Engineer: The target is a bacterial ASCH domain-containing protein: MLPVAGQVTQVAFPRWPFSAFAFGDSPALANELAALVQAGRKTATASLPIEFVSEGLRLPAPGDLSIVTLADGAPVAIIELVEVRQIPFLRVDAAFAADEGEGDGSLRSWRTAHQAYFGRVCAPLGAEFEETTLVLCQRFRLVWTPEQPGR

The starting minibinder is: MGRRRLLRDLRRFRRAFERERRRRDRRRDRRDRRDRRRERLREILEFLVEYFPDEDNPAAAEFIRQLREELEQ

Predicted complex (target, then binder):
Amino acid sequence: MLPVAGQVTQVAFPRWPFSAFAFGDSPALANELAALVQAGRKTATASLPIEFVSEGLRLPAPGDLSIVTLADGAPVAIIELVEVRQIPFLRVDAAFAADEGEGDGSLRSWRTAHQAYFGRVCAPLGAEFEETTLVLCQRFRLVWTPEQPGR
Amino acid sequence: MGRRRLLRDLRRFRRAFERERRRRDRRRDRRDRRDRRRERLREILEFLVEYFPDEDNPAAAEFIRQLREELEQ
């Protein structure tokens, strides 16, 4: 069984031009978000710098390729980062929330979900999440995904 | 929601892949954007073939199969 959280066992070394990961923090969410990427409805993601630093990874940068996987590790899409901005959490705007494509797409829903999520990210690392914490706001484009049935 | 990393290259695999990639790249830096995209996809294909031996994951095998076909067109 592949580890669902996976983040520590997934650490890659900095010299590779790409990485592999699943979105979200549960199997159902990871699979749902992967489908949104394949459909072109999810074109952004938000992370905290501590998620990278705690694993010894460099921060994401435009041009980085990534392999999006399902929770079980199966690859489903290749994406390329096109923009990375560090924005205080309280200043993340509605356009970014909509591009992230999660929930109902609203900024209010985005803030509720991500405040809870970033709290869960910070807690095991002994860190505090605050509304002034810088968020890595990443936009990406879908580079390739397999043909879906009936295309 | 934020990114989580599930799978990464092992140190040994990464070194072998980097050596092979450098050997291939020297004569292609003047290709247009489409050719550069296809070369990056080939690098990903090579990584996936070595990292996801496909006997235990049919979805990975299908992804690799389709990517290989895409790159042969």

Analyst: Every structure and outcome here comes from comparing computed models, not from measurement.

Engineer: The first design makes F17Y, A60L and F63W in the binder. F17 touches target W16, A60 touches target P75, and F63 lies against target P75, V76, A77, I78, W144 and P146.

Analyst: Predicted affinity falls sharply, and no reliable complex emerges. Larger side chains at 60 and 63 may crowd the target around P75, though no mutation is tested alone. The start remains the incumbent.

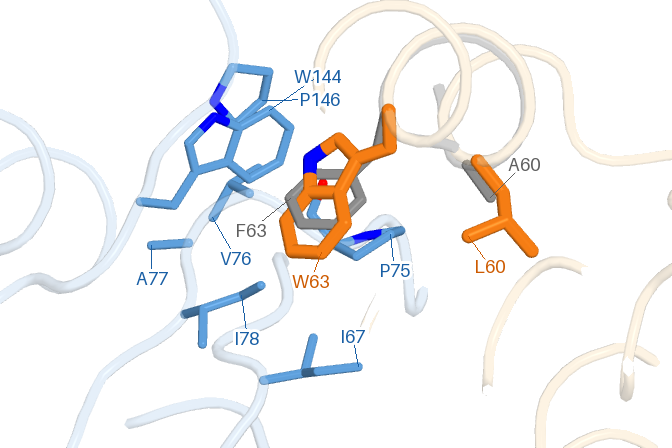
Binder F63W and A60L near target P75, I78 and W144, with old side chains gray, new ones orange and target residues blue. The close-ups each come from a single predicted structure, whose polar contacts are dashed; the text follows the consensus of the predictions, so the two can differ.

Engineer: What about L7T and F47Y? L7 grazes target A20, while F47 rests on target F18 and I67.

Analyst: It scores level with the incumbent and is not kept. T7 has no lasting contact, and Y47 retains both partners, so the added hydroxyl seems tolerated.

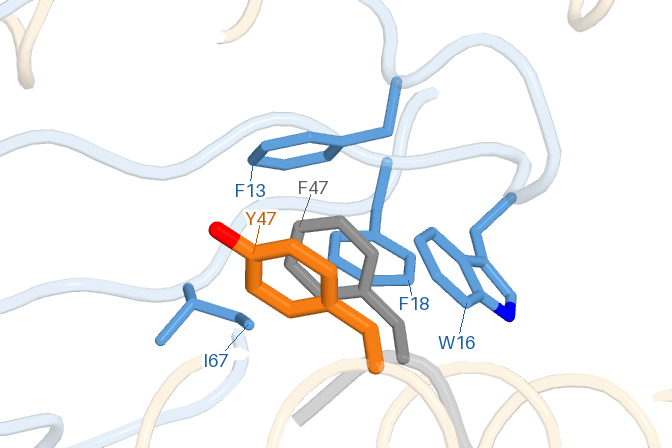
Binder F47Y beside target W16, F18 and I67.

Engineer: Suppose that ring is replaced by F47I, along with R14V. R14 lies against target R15.

Analyst: Predicted affinity falls. V14 only brushes target P14, I47 keeps target F18 but loses I67, and binder R40 loses its salt bridge to target E80. Any of these losses could contribute, and the incumbent stays.

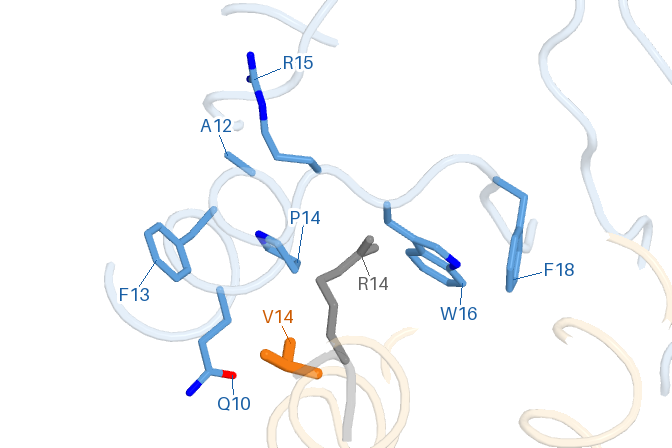
Binder R14V near target P14, R15 and W16.

Engineer: Next come R40L, E43D and F52E. Besides that salt bridge, R40 hydrogen-bonds to target G63's backbone and touches target L65. E43 skims target P17 and F18, and F52 sits on target P75.

Analyst: This scores below the incumbent. The binder shifts, and L40 meets target P17, F18 and L65, but leucine cannot make arginine's polar bonds. D43 and E52 have no stable partners, and binder L48 leaves target I67. The new nonpolar contacts apparently cannot cover the losses.

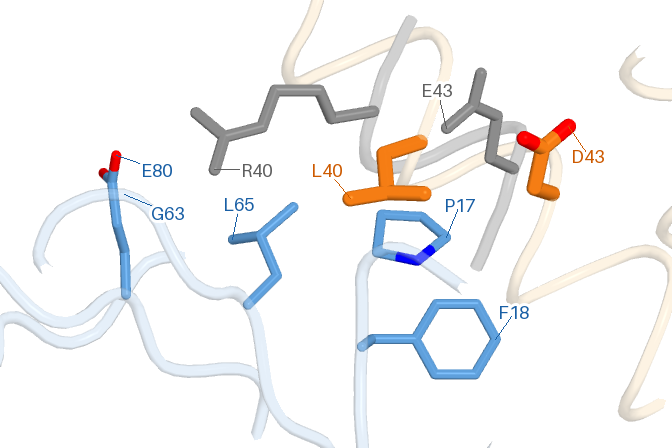
Binder R40L and E43D near target F18, G63, L65 and E80.

Engineer: How do R4M, L7I and F47L fare? R4 makes a backbone hydrogen bond with target A22 and touches target G24 and D25. L7 and F47 have their original contacts.

Analyst: Predicted affinity is about unchanged, so the incumbent stands. In a shifted pose, M4 keeps only the backbone bond, I7 still grazes target A20, and L47 touches only target F18. Leucine loses target I67 just as isoleucine did, so that loss alone probably doesn't explain the earlier drop.

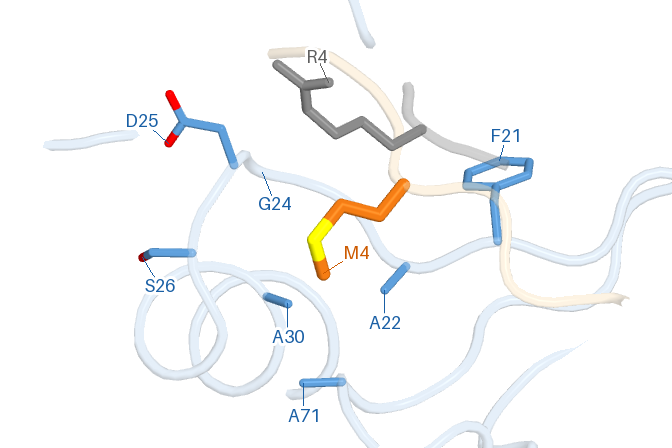
Binder R4M near target A22, G24 and D25.

Engineer: Consider I44M and L67Y. I44, in the first helix, contacts target F18, L65, I67 and I78. Binder L67, in the second, touches target W144.

Analyst: Predicted affinity rises, and this becomes the incumbent. M44 keeps the same partners, while Y67 reaches target I78 as well as W144. As the pose shifts, binder E43, E46 and F52 settle against target F18, W16 and T69, respectively, while binder F17 leaves target W16 and binder L41 leaves target I78. Flexible methionine and a broad ring may fit this hydrophobic surface better, but their contributions cannot be separated.

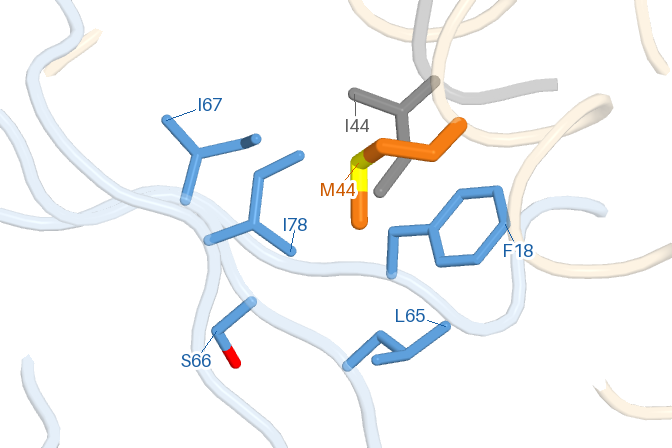
Binder I44M among target F18, L65, I67 and I78.

Engineer: On that background, what do R19D and E50V do? R19 has no regular contact, and E50 just reaches target W16.

Analyst: The design scores about even and is set aside. D19 remains uninvolved. V50 rests against target W16, but the binder shifts and its Y51 trades that tryptophan for target A20, perhaps cancelling any gain.

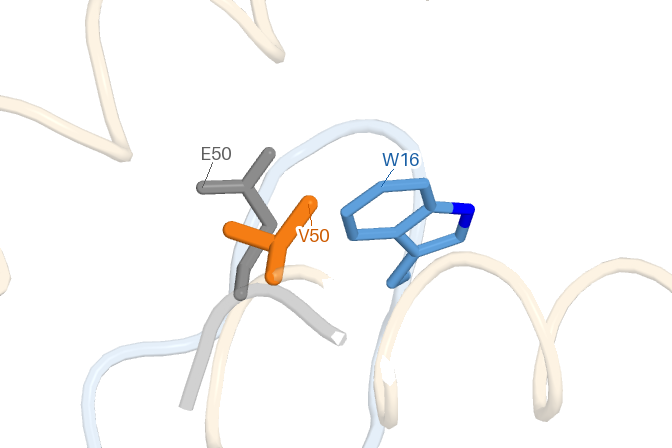
Binder E50V beside target W16.

Engineer: And M1E with F52L? M1 now has no lasting partner, while F52, in the loop between the helices, touches target A20, T69 and P75.

Analyst: It scores below the incumbent. The pose moves, E1 finds no partner, and L52 retains only target P75. Leucine probably covers less of this patch than the flat ring does.

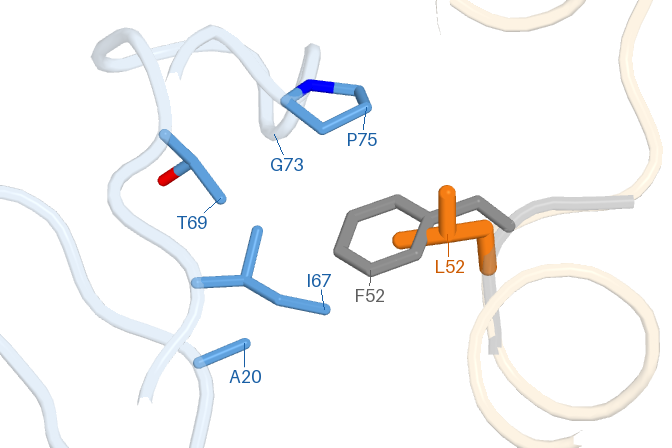
Binder F52L near target A20, T69 and P75.

Engineer: Take F47W with F52I. F47 now contacts target W16, F18 and I67, and F52 has the same partners as before.

Analyst: Predicted affinity falls steeply, with no dependable pose. Tryptophan may be too bulky at 47, or isoleucine may be a poor substitute for the ring at 52. Neither is kept.

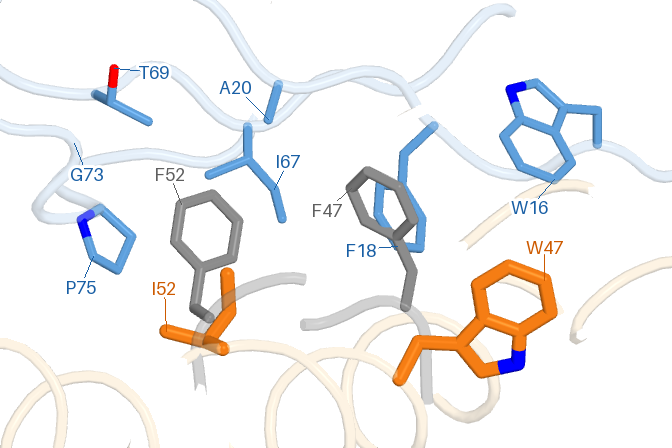
Binder F47W and F52I near target W16, F18, I67 and P75.

Engineer: What happens with G2I, R23L and E46R? G2 and R23 make no consistent contact, and E46 leans on target W16.

Analyst: The design scores far below the incumbent, and the binder cannot be placed with confidence. Reversing the charge at 46 is a suspect because that residue touches the target, but the contacts don't settle the cause.

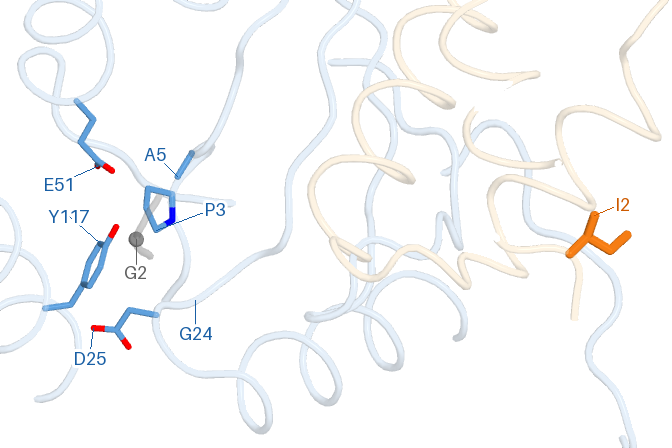
Binder G2I, overlaid on the incumbent's pose, near target G24, D25 and Y117.

Engineer: Then there are G2S, L10Q and Y51L. Neither G2 nor L10 has a steady partner, while Y51 lies against target W16.

Analyst: This scores above the incumbent and replaces it, carrying all three mutations forward. S2 and Q10 make no lasting contact, and L51 lightly touches target F13, A20 and I67. The pose shifts, and binder F52 loses target T69. A smaller residue at 51 might let the helix settle better, but the contacts offer no clear explanation.

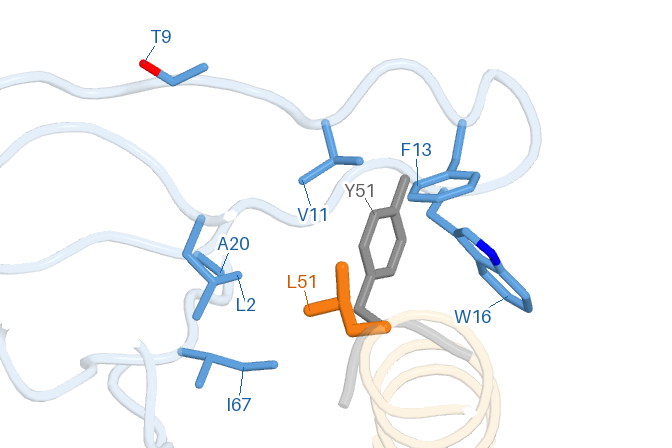
Binder Y51L near target F13, W16, A20 and I67.

Engineer: From there, what about L41Y, M44W and Q66M? L41 grazes target L65 and V143. M44 nestles among target F18, L65, S66, I67 and I78. Q66 touches target W144 and P146 and hydrogen-bonds to target E147's backbone.

Analyst: Predicted affinity falls a long way, leaving no trustworthy pose, so the incumbent holds. Tryptophan could overfill the space at 44, and methionine cannot reproduce glutamine's side-chain hydrogen bond.

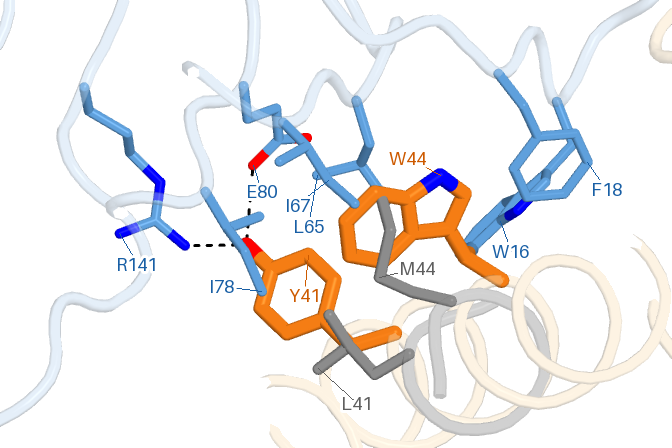
Binder M44W and L41Y near target F18, L65, I67 and I78.

Engineer: Now R37L, F47Y and Y67S. R37 forms a salt bridge with target E80, close to the like-charged target R141. F47 contacts target W16, F18, S19 and I67, and Y67 covers target I78 and W144.

Analyst: It scores far below the incumbent, without a credible complex. Since F47Y is tolerated in an earlier design, removing the charge at 37 or the ring at 67 seems the likelier cause.

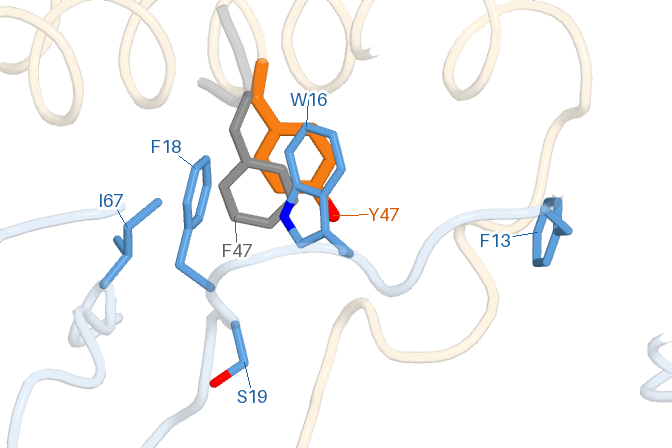
Binder F47Y near target W16, F18, S19 and I67.

Engineer: What if the mutations are R37K and Q66E? R37 pairs with target E80, and Q66 has its contacts with target W144, P146 and E147.

Analyst: Predicted affinity falls, and the incumbent stays. In a shifted pose, K37 loses the salt bridge yet remains near target R141. E66 keeps only target W144. Lysine may lack arginine's reach, and glutamate lacks the amide that can donate a hydrogen bond to a backbone carbonyl.

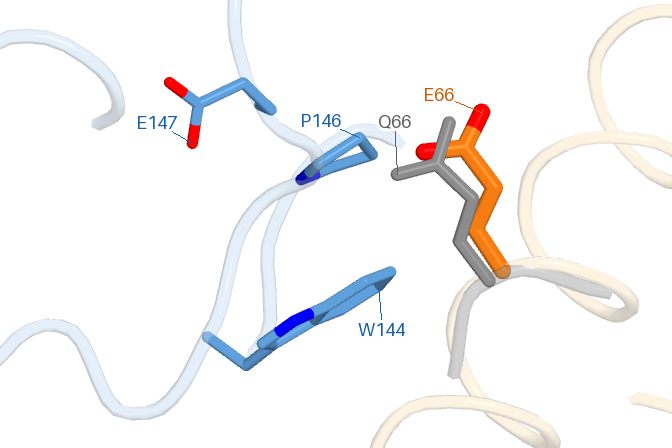
Binder Q66E beside target W144, P146 and E147.

Engineer: How about E43R and F63L? E43 lies against target W16 and F18, and F63 still spans target P75 through I78, W144 and P146.

Analyst: The design scores far below the incumbent and yields no convincing pose. Leucine may underfill the site at 63, although the charge reversal at 43 could also matter.

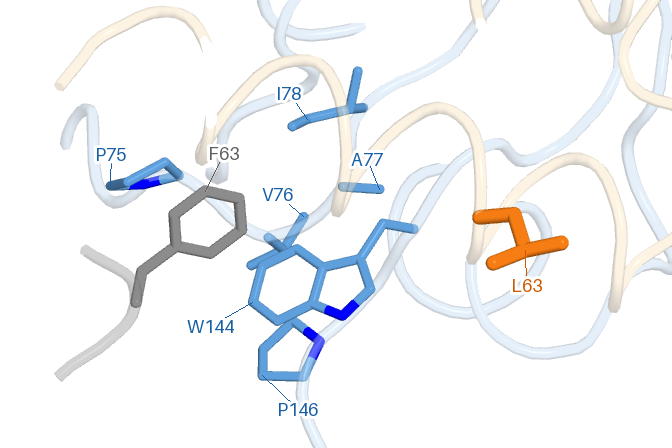
Binder F63L, overlaid on the incumbent's pose, near target P75, I78, W144 and P146.

Engineer: And F52Y with F63W? F52 now touches only target P75, at the edge of the site F63 occupies.

Analyst: Predicted affinity falls heavily, and the binder's position is uncertain. Both rings grow, possibly crowding target P75. F63W also appears in the first design's large drop, which makes it the stronger suspect.

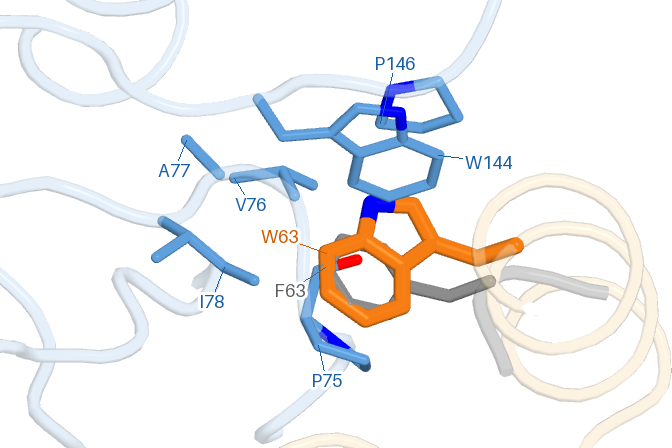
Binder F63W against target P75, I78, W144 and P146.

Engineer: What does E46W do alongside F63L? E46 rests on target W16, and F63 sits in that same hydrophobic site.

Analyst: Again it scores far below the incumbent, with no reliable pose. Every design that enlarges or shrinks F63 suffers badly, suggesting a close fit, although each carries other mutations. E46 is also replaced in another large drop, so it may share the blame.

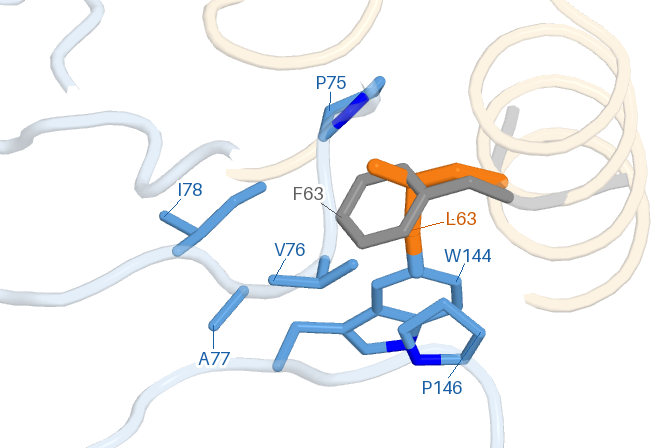
Binder F63L near target V76, A77, I78 and W144.

Engineer: Which design comes out best overall?

Analyst: The one carrying G2S, L10Q, I44M, Y51L and L67Y. Its predicted affinity is far above the start's, and its interface is modelled with confidence. Its sequence is: MSRRRLLRDQRRFRRAFERERRRRDRRRDRRDRRDRRRERLREMLEFLVELFPDEDNPAAAEFIRQYREELEQ

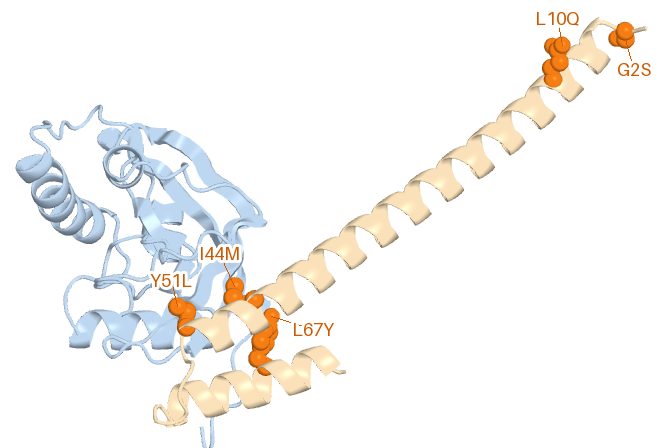
The final complex, with the target pale blue, the binder pale orange and side chains that differ from the start as orange spheres.

Engineer: So what does this target want from a binder?

Analyst: The predictions favor a closely fitted hydrophobic core. Binder F63 fills the site around target P75, I78 and W144, with Y67 spanning the latter two and small A60 and loop residue F52 against target P75. Flexible M44 covers target F18, L65, I67 and I78, beside binder F47 and L48. Position 47 tolerates tyrosine or leucine in the starting background, and the best design has leucine at 51.

Around that core, they favor keeping binder R37 paired with target E80, and binder R40 and Q66 bonded to the backbones of target G63 and E147. Binder E43, E46 and E50 line target W16, while the binder's N-terminus ends up without steady contacts.

Designs score lower when they replace F52 or F63, put tryptophan at 44 or 47, reverse the charge at 43 or 46, or remove those polar anchors. These are the changes to avoid, though each is inferred from mutations made in combination.